# Swapping side chains on a nanobody against a Prochlorococcus annexin

The starting design is a 124-residue nanobody, set against a mostly helical surface of an annexin from Prochlorococcus. The target sequence may cover just one domain of that protein.

Target: MKEMHNENNIMTSSAKKYNHYQNSSNKYSEFDKRKLRGKMNNLFNGSAEDKLKALNLAEELADKSTLPILRRGLKDMDPEIVELSASLIGKFK

Starting nanobody: EVQLVESGGGLVRAGGSLRLSCAASLRSPTLFILDMGWFRQDPGKEREFVAAIEIYLGKTSYPDSVKGRFTISKDNARNAVYLQMNNLKPEDTAVYYCAVIVRVLGRRPSDTYWGQGTQVTVSS

In silico complex, binder last:
């Protein structure tokens, strides 16, 4: 699908700046990243659903500080968690 | 797919208050909401940013035009966001749109979904 919505062509500069910030690697401070890593660890102690939330947070953070959680996922009993963790690790090469 | 249900608009006199609500329904367990927010638009004008909240940490953002008057909040259990609008002015008259930034786990970039809009009219 090209162009999901025509509204994207009429967004203000402030709306465009907001969307860019929310998708950029600079979205989170180092303090924010520490808090997010804590949330990931807690979620990974939970259900399969909680582990998926943790993997989503790891992908959102998108830096090498998430590798310990992703490596933990490689050892999970759930094959889906293992597969997703491996895929996310692969994005760091 | 994502569905958005907006409510809470209407007609109010200047100085009054309204509370907008937006609830998101996600069709897949691999869809995740990253941010929710509100934009507004007058006919023939560009859509203007009003408020946003980041879902994981709860960080909020507002333009100067609404700071101190508008408050965004969330209910993560319901995938819902609320906009409390106080001390409304005729200039706040617009169609208000809910916006949600959503990502499929394992894929980038995220996508933005928009609601259908709810009319807010502030009379003098």
């Amino acid at each position: 699908m090209k162009e999901m919505h025509n509204e994207n062509n009429i967004m203000t500069s402030s709306a465009k700046k907001y969307n860019h910030y929310q998708n950029s690697s600079n979205k989170y401070s180092e303090f924010d990243k520490r808090k997010l890593r804590g949330k990931m660890n807690n979620l990974f102690n939970g259900s399969a659903e909680d582990k998926l939330k943790a993997l989503n947070l790891a992908e959102e953070l998108a830096d090498k500080s998430t590798l310990p959680i992703l490596r933990r996922g490689l050892k999970d009993m759930d094959p889906e968690i293992v597969e997703l963790s491996a895929s996310l690790i692969g994005k760091f090469k | 797919e994502v569905q958005l249900v907006e409510s809470g608009g209407g007609l109010v006199r200047a100085g009054g208050s309204l509370r907008l609500s937006c609830a998101a329904s996600l069709r897949s367990p691999t869809l995740f909401i990253l941010d929710m927010g509100w934009f507004r638009q007058d006919p023939g004008k560009e859509r203007e940013f009003v408020a946003a909240i980041e879902i994981y940490l709860g960080k909020t953002s507002y333009p100067d035009s609404v700071k101190g008057r508008f408050t965004i909040s969330k209910d993560n259990a319901r995938n819902a966001v609320y906009l409390q609008m106080n001390n409304l002015k005729p200039e706040d008259t617009a169609v208000y749109y809910c916006a949600v930034i959503v990502r499929v786990l394992g894929r980038r970039p995220s996508d933005t979904y928009w609601g259908q809009g709810t009319q807010v009219t502030v009379s003098s």

Residues are numbered sequentially along each chain, not by an antibody scheme. Every structure and binding outcome here is computed rather than measured.

All three binding loops take part. CDR1 rests on the target's Leu52, Lys53 and Asn56, while CDR2 covers its Tyr28, Asp32 and Leu36. CDR3 brings arginines to the target's acidic Glu59 and Glu60, and the nanobody's framework leans on the stretch from Met11 to Tyr18.

Each mutant is compared with the parent sequence, meaning the best design up to that point. Every swap is in the nanobody.

## L105M

Leu105, in CDR3, lies against the target's Leu55 and Asn56. Think of L105M as a neutral swap for predicted binding, so the parent stays.

Methionine keeps those contacts and also reaches the target's Leu84. One flexible hydrophobic side chain seems to serve about as well as the other.

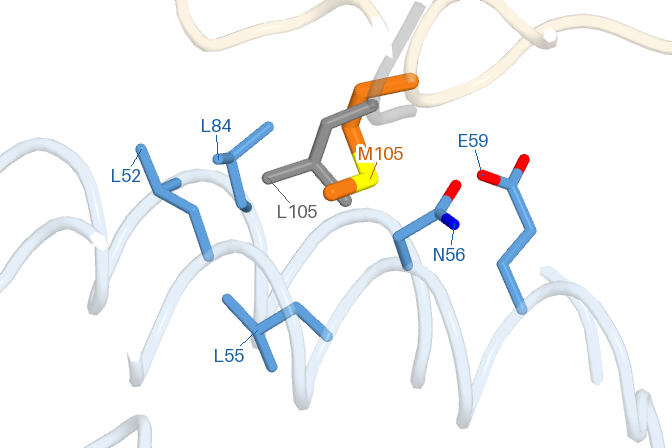
L105M beside the target's Leu55, Asn56 and Leu84, with the old side chain in gray, the new one in orange and target residues in blue. These views use one predicted model apiece and draw its polar contacts as dashes; the text follows the consensus of the predictions, so the two can differ.

## F32S

Phe32, in CDR1, spreads across the target's Leu52, Lys53 and Asn56. Once F32S is in the sequence, predicted affinity is higher, and this mutant becomes the parent.

Serine touches only Asn56 and hydrogen-bonds to it. Nearby, the nanobody's Arg103 trades a side-chain hydrogen bond to Asn56 for one made by its backbone. A smaller, polar residue may let the loops settle around that asparagine better than a ring does.

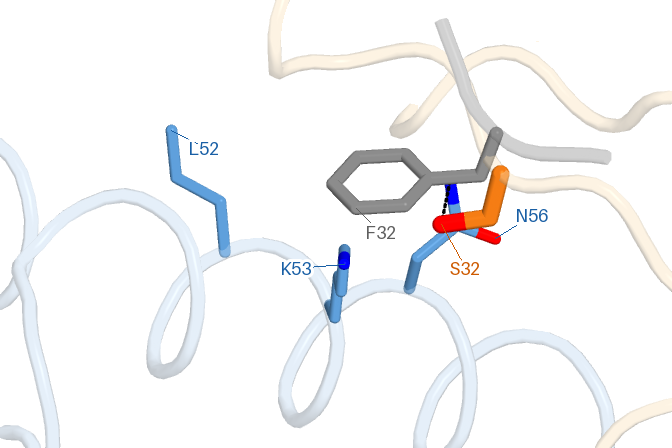
F32S with the target's Leu52, Lys53 and Asn56.

## Y56T

Tyr56, in CDR2, contacts the target's Leu36 and Leu57, and its backbone hydrogen-bonds to the target's Lys39. Y56T is expected to weaken the complex, so tyrosine stays.

Threonine touches all three residues but loses the hydrogen bond, and the nanobody's Ile101 slips off the target's Gln22. The short side chain probably fills the space by the leucines less well.

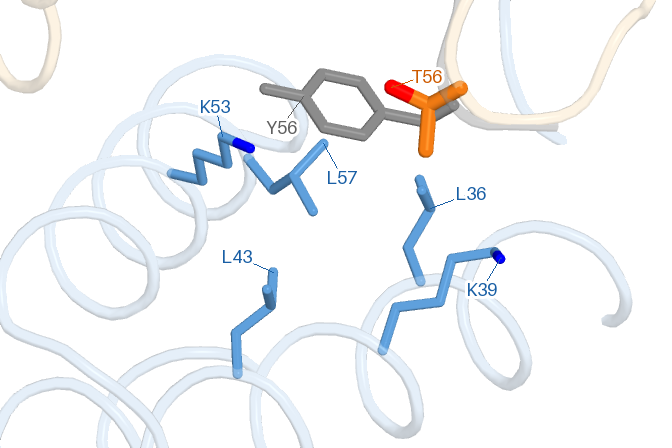
Y56T among the target's Leu36, Lys39 and Leu57.

## D35T

Asp35, in CDR1, sits against the target's Gln22 and forms a salt bridge with its Lys27. With D35T in place, the nanobody is predicted to outbind the parent, and the swap carries forward.

Threonine gives up the salt bridge and hydrogen-bonds to Gln22. The backbones of the nanobody's Leu57 and Ser110 gain bonds to the target's Lys35 and Asn23, although its Glu54 leaves the target's Tyr28. Charged groups are costly to strip of water, so a neutral hydroxyl may suit this spot better.

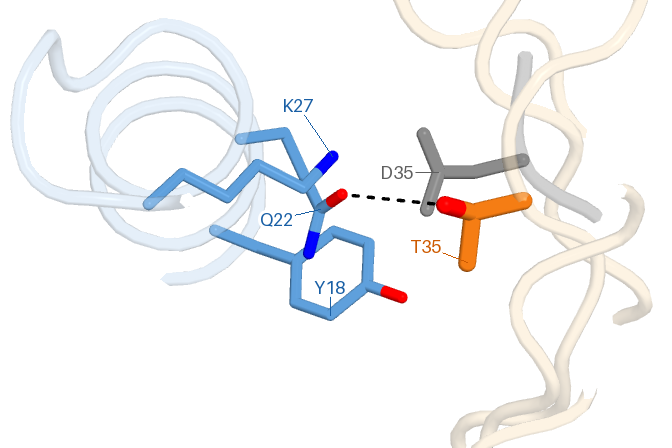
D35T near the target's Tyr18, Gln22 and Lys27.

## K59L, G106M and R108H

The nanobody's Lys59 forms a salt bridge with the target's Asp32, while Gly106 and Arg108 both hydrogen-bond to the target's Glu59. Think of these swaps together as a large downgrade to predicted binding. None is kept.

Leu59 and His108 only graze their former partners. Met106 keeps its backbone bond and adds contact with the target's Ser87 and Leu88. Removing positive charges beside acidic residues is a plausible cause, but the swaps cannot be separated here.

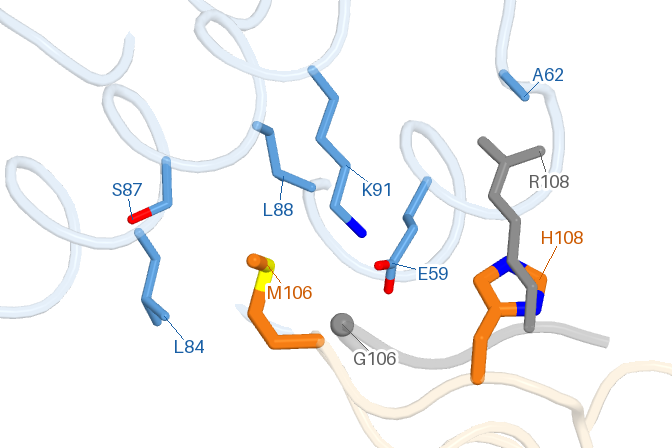
G106M and R108H near the target's Glu59, Ser87 and Leu88.

## L57Q, I101Q and R108G

The nanobody's Leu57 nestles among the target's Tyr28, Asp32, Lys35 and Leu36. Ile101 rests on the target's Tyr18 and Gln22, and Arg108 bonds to the backbone of its Glu59. Once all three swaps are in, predicted affinity is far lower, and the parent stands.

The model cannot place this mutant reliably, so there are no new contacts to read. Turning hydrophobic side chains polar while removing an arginine may loosen too much at once.

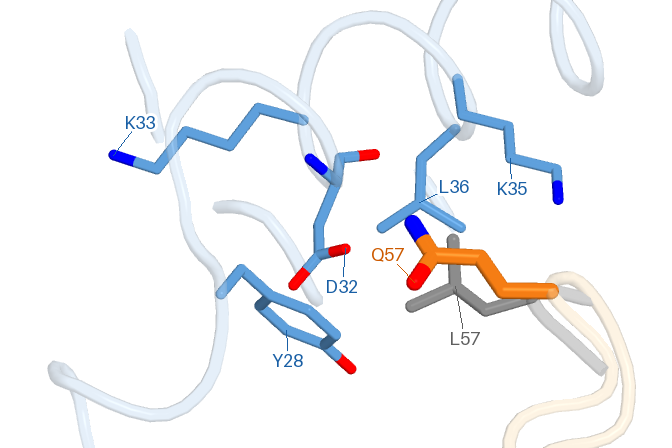
L57Q laid onto the parent's pose, with the target's Tyr28, Asp32, Lys35 and Leu36.

## D111T

Asp111, in CDR3, only brushes the target's Asn19. D111T is expected to weaken the complex and is dropped.

Threonine makes no lasting contact with the target, and the contacts don't explain the loss. Aspartate might help shape the loop itself.

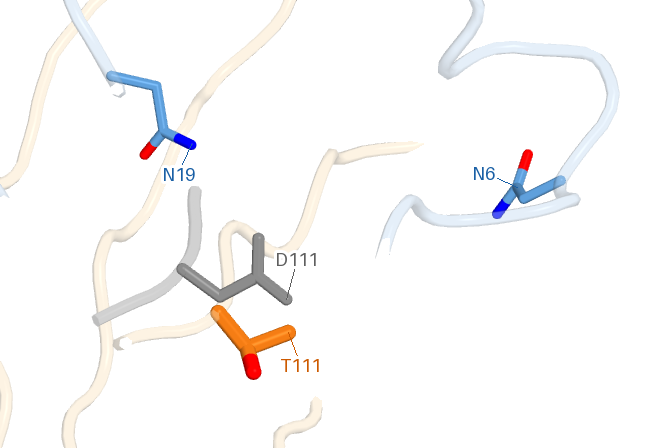
D111T with the target's Asn6 and Asn19.

## K59H

Lys59, in CDR2, pairs its charge with the target's Asp32. With K59H in place, the nanobody is predicted to match the parent, which keeps its lysine.

Histidine replaces the salt bridge with a hydrogen bond to the same aspartate. A polar partner seems to be enough here, even without a full charge.

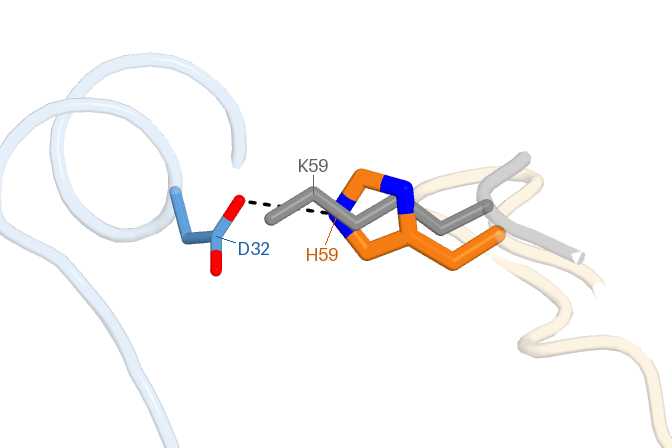
K59H facing the target's Asp32.

## R103W

Arg103, in CDR3, forms salt bridges with the target's Glu59 and Glu60, and its backbone bonds to the target's Asn56. Think of R103W as a large downgrade to predicted binding. Arginine stays.

Tryptophan covers the same residues plus the target's Leu57, but the salt bridges and backbone bond are gone. The nanobody's Thr30 and Ser110 also lose backbone bonds. As this is a lone swap, it strongly suggests that bulk cannot replace positive charge beside these glutamates.

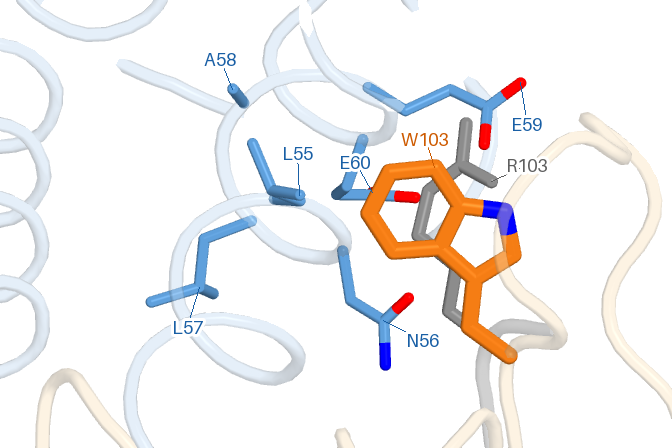
R103W with the target's Asn56, Leu57, Glu59 and Glu60.

## S32F and T112V

The nanobody's Ser32 touches the target's Asn56, and Thr112 hydrogen-bonds to the target's Asn19. Once S32F and T112V are in, predicted affinity is far lower, so both are discarded.

The pose shifts. Phe32 again covers the target's Leu52, Lys53 and Asn56, while Val112 contacts its Met11 and Asn19 without a hydrogen bond. The nanobody's Thr30, Leu57 and Arg103 lose backbone bonds. Phenylalanine is a suspect, given the F32S result, but valine's share is unknown.

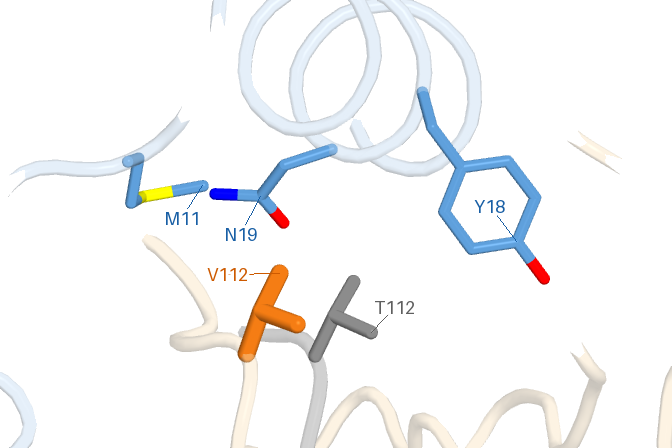
T112V near the target's Met11, Tyr18 and Asn19.

## Y56K, G106D and D111N

The nanobody's Tyr56 leans on the target's Leu57, Gly106 bonds through its backbone to the target's Glu59, and Asp111 skims the target's Asn19. Together, these swaps are expected to weaken the complex greatly, and the parent is unchanged.

No trustworthy pose emerges. In the parent's arrangement, Lys56 would sit near the target's Lys35 and Lys39, and Asp106 near its Glu59. Like charges could repel at either site, though no single swap can be blamed.

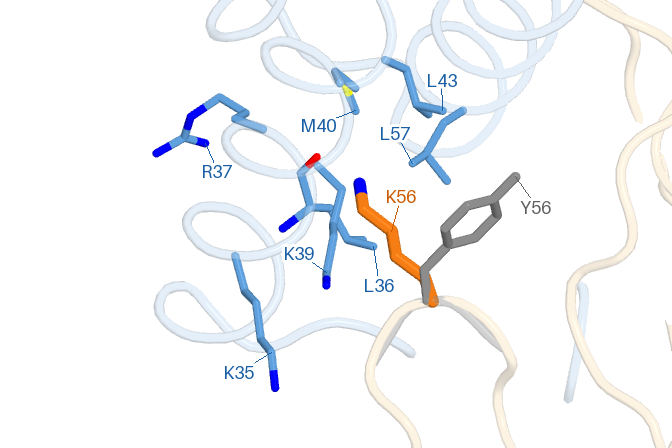
Y56K laid onto the parent's pose, with the target's Lys35, Leu36, Lys39 and Leu57.

## A52Q and S110N

Ala52, in CDR2, hardly reaches the target's Tyr18, and Ser110, in CDR3, hydrogen-bonds to its Asn23. With A52Q and S110N in place, the nanobody is predicted to outbind the parent, and both carry forward.

Gln52 hydrogen-bonds to the target's Tyr18 and Gln22, while the nanobody's Thr35 gives up its bond to Gln22. Asn110 bonds through its backbone to the target's Asn19 and Asn23, and through its side chain to Glu60. Longer amide side chains likely suit this polar surface because they both donate and accept hydrogen bonds. The credit belongs to the pair.

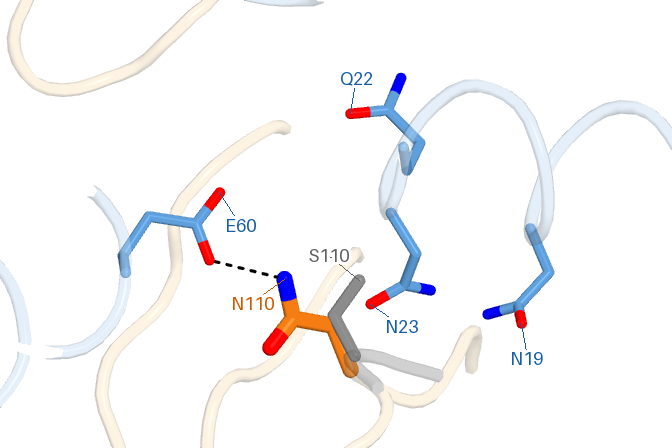
S110N among the target's Asn19, Gln22, Asn23 and Glu60.

## L105I

The nanobody's Leu105 now touches the target's Leu55, Asn56, Glu59 and Leu84. Think of L105I as neutral for predicted binding, leaving leucine in place.

Isoleucine keeps Asn56 and Leu84 and picks up the target's Leu52 in place of the others. As with methionine, this leucine-rich patch seems tolerant of different hydrophobic shapes.

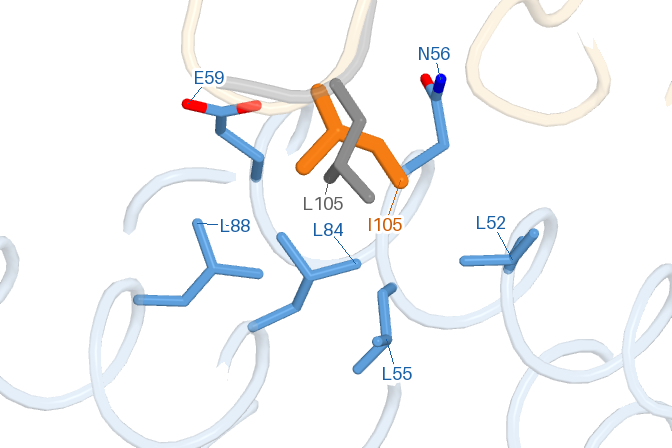
L105I with the target's Leu52, Leu55, Asn56 and Leu84.

## G106Q

The nanobody's Gly106 meets the target through a backbone bond to Glu59. Once G106Q is in the sequence, predicted affinity is about the same, and glycine stays.

Glutamine preserves that bond, touches the target's Leu84 and hydrogen-bonds to its Ser87. There is room for a side chain, but the new contacts may only offset the cost of holding it still.

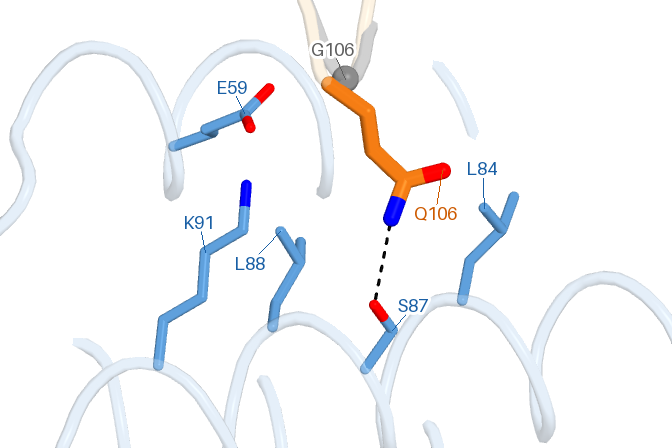
G106Q near the target's Glu59, Leu84 and Ser87.

## P29R, S32N and T112I

The nanobody's Pro29 rests on the target's Leu52, Ser32 on its Asn56, and Thr112 hydrogen-bonds to its Asn19. These swaps are expected to strengthen the complex, and the mutant becomes the parent.

Arg29 stays on Leu52, and Asn32 touches the target's Lys53 as well as Asn56. Ile112 trades the hydrogen bond for contact with the target's Tyr18, a ring that suits a hydrophobic neighbor. Closer packing may explain the gain, but no one swap is isolated.

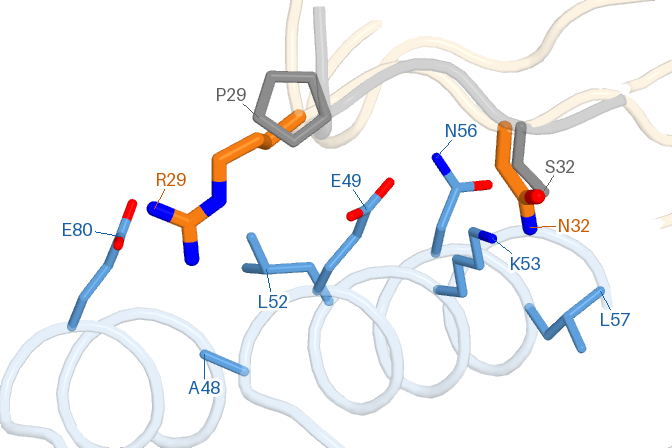
P29R and S32N with the target's Glu49, Leu52, Lys53 and Asn56.

## L57D and V104Q

The nanobody's Leu57 fits among the target's Tyr28, Asp32, Lys35 and Leu36, with a backbone bond to Lys35. Val104 makes only glancing contact with the target's Asn56 and Glu59. With L57D and V104Q in place, the nanobody is predicted to fall far short of the parent, and neither is kept.

Asp57 loses the packing and brings a negative charge close to the target's Asp32. Gln104 remains as peripheral as valine. Position 57 is the likelier cause, although it is not changed alone.

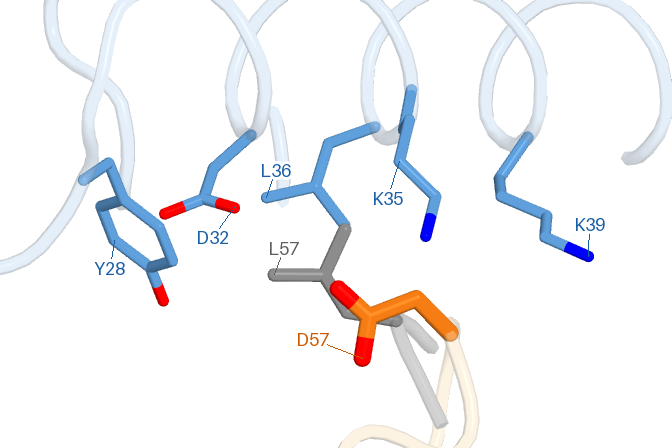
L57D among the target's Tyr28, Asp32, Lys35 and Leu36.

## The final design

The best design differs from the start by P29R, F32N, D35T, A52Q, S110N and T112I. It is predicted to bind far better than the starting nanobody, and its modelled interface is confident.

Final nanobody: EVQLVESGGGLVRAGGSLRLSCAASLRSRTLNILTMGWFRQDPGKEREFVAQIEIYLGKTSYPDSVKGRFTISKDNARNAVYLQMNNLKPEDTAVYYCAVIVRVLGRRPNDIYWGQGTQVTVSS

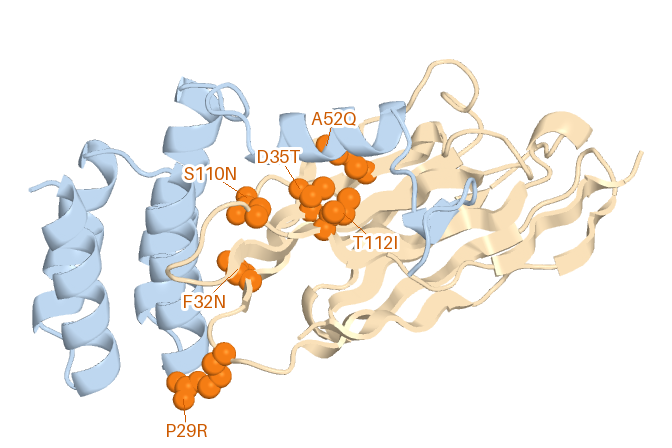
The whole final complex, with the target in pale blue, the nanobody in pale orange and side chains that differ from the start as orange spheres.

## What this target wants from a binder

The predictions favor a positive charge at nanobody position 103, where arginine meets the target's Glu59 and Glu60. They also favor keeping Tyr56 against the target's Leu57 and, on evidence from combined swaps, the nanobody's Leu57 against the target's Tyr28 and Leu36. Position 59 does equally well with lysine or histidine facing the target's Asp32, and position 105 accepts leucine, isoleucine or methionine.

Around the target's Gln22, Asn23 and Asn56, the predictions favor neutral polar side chains: serine or asparagine at 32, threonine at 35, and the pairing of Gln52 with Asn110. The target's Tyr18 is a hub, meeting Gln52 and the hydrophobic Phe39, Phe49, Ile101 and Ile112 of the nanobody.

The predictions count against phenylalanine at 32, tryptophan at 103 and threonine at 56 or 111. Less directly, they warn against removing Arg108 or placing acidic side chains near the target's Asp32 and Glu59. Extra contact alone, as at 106, brings no predicted gain.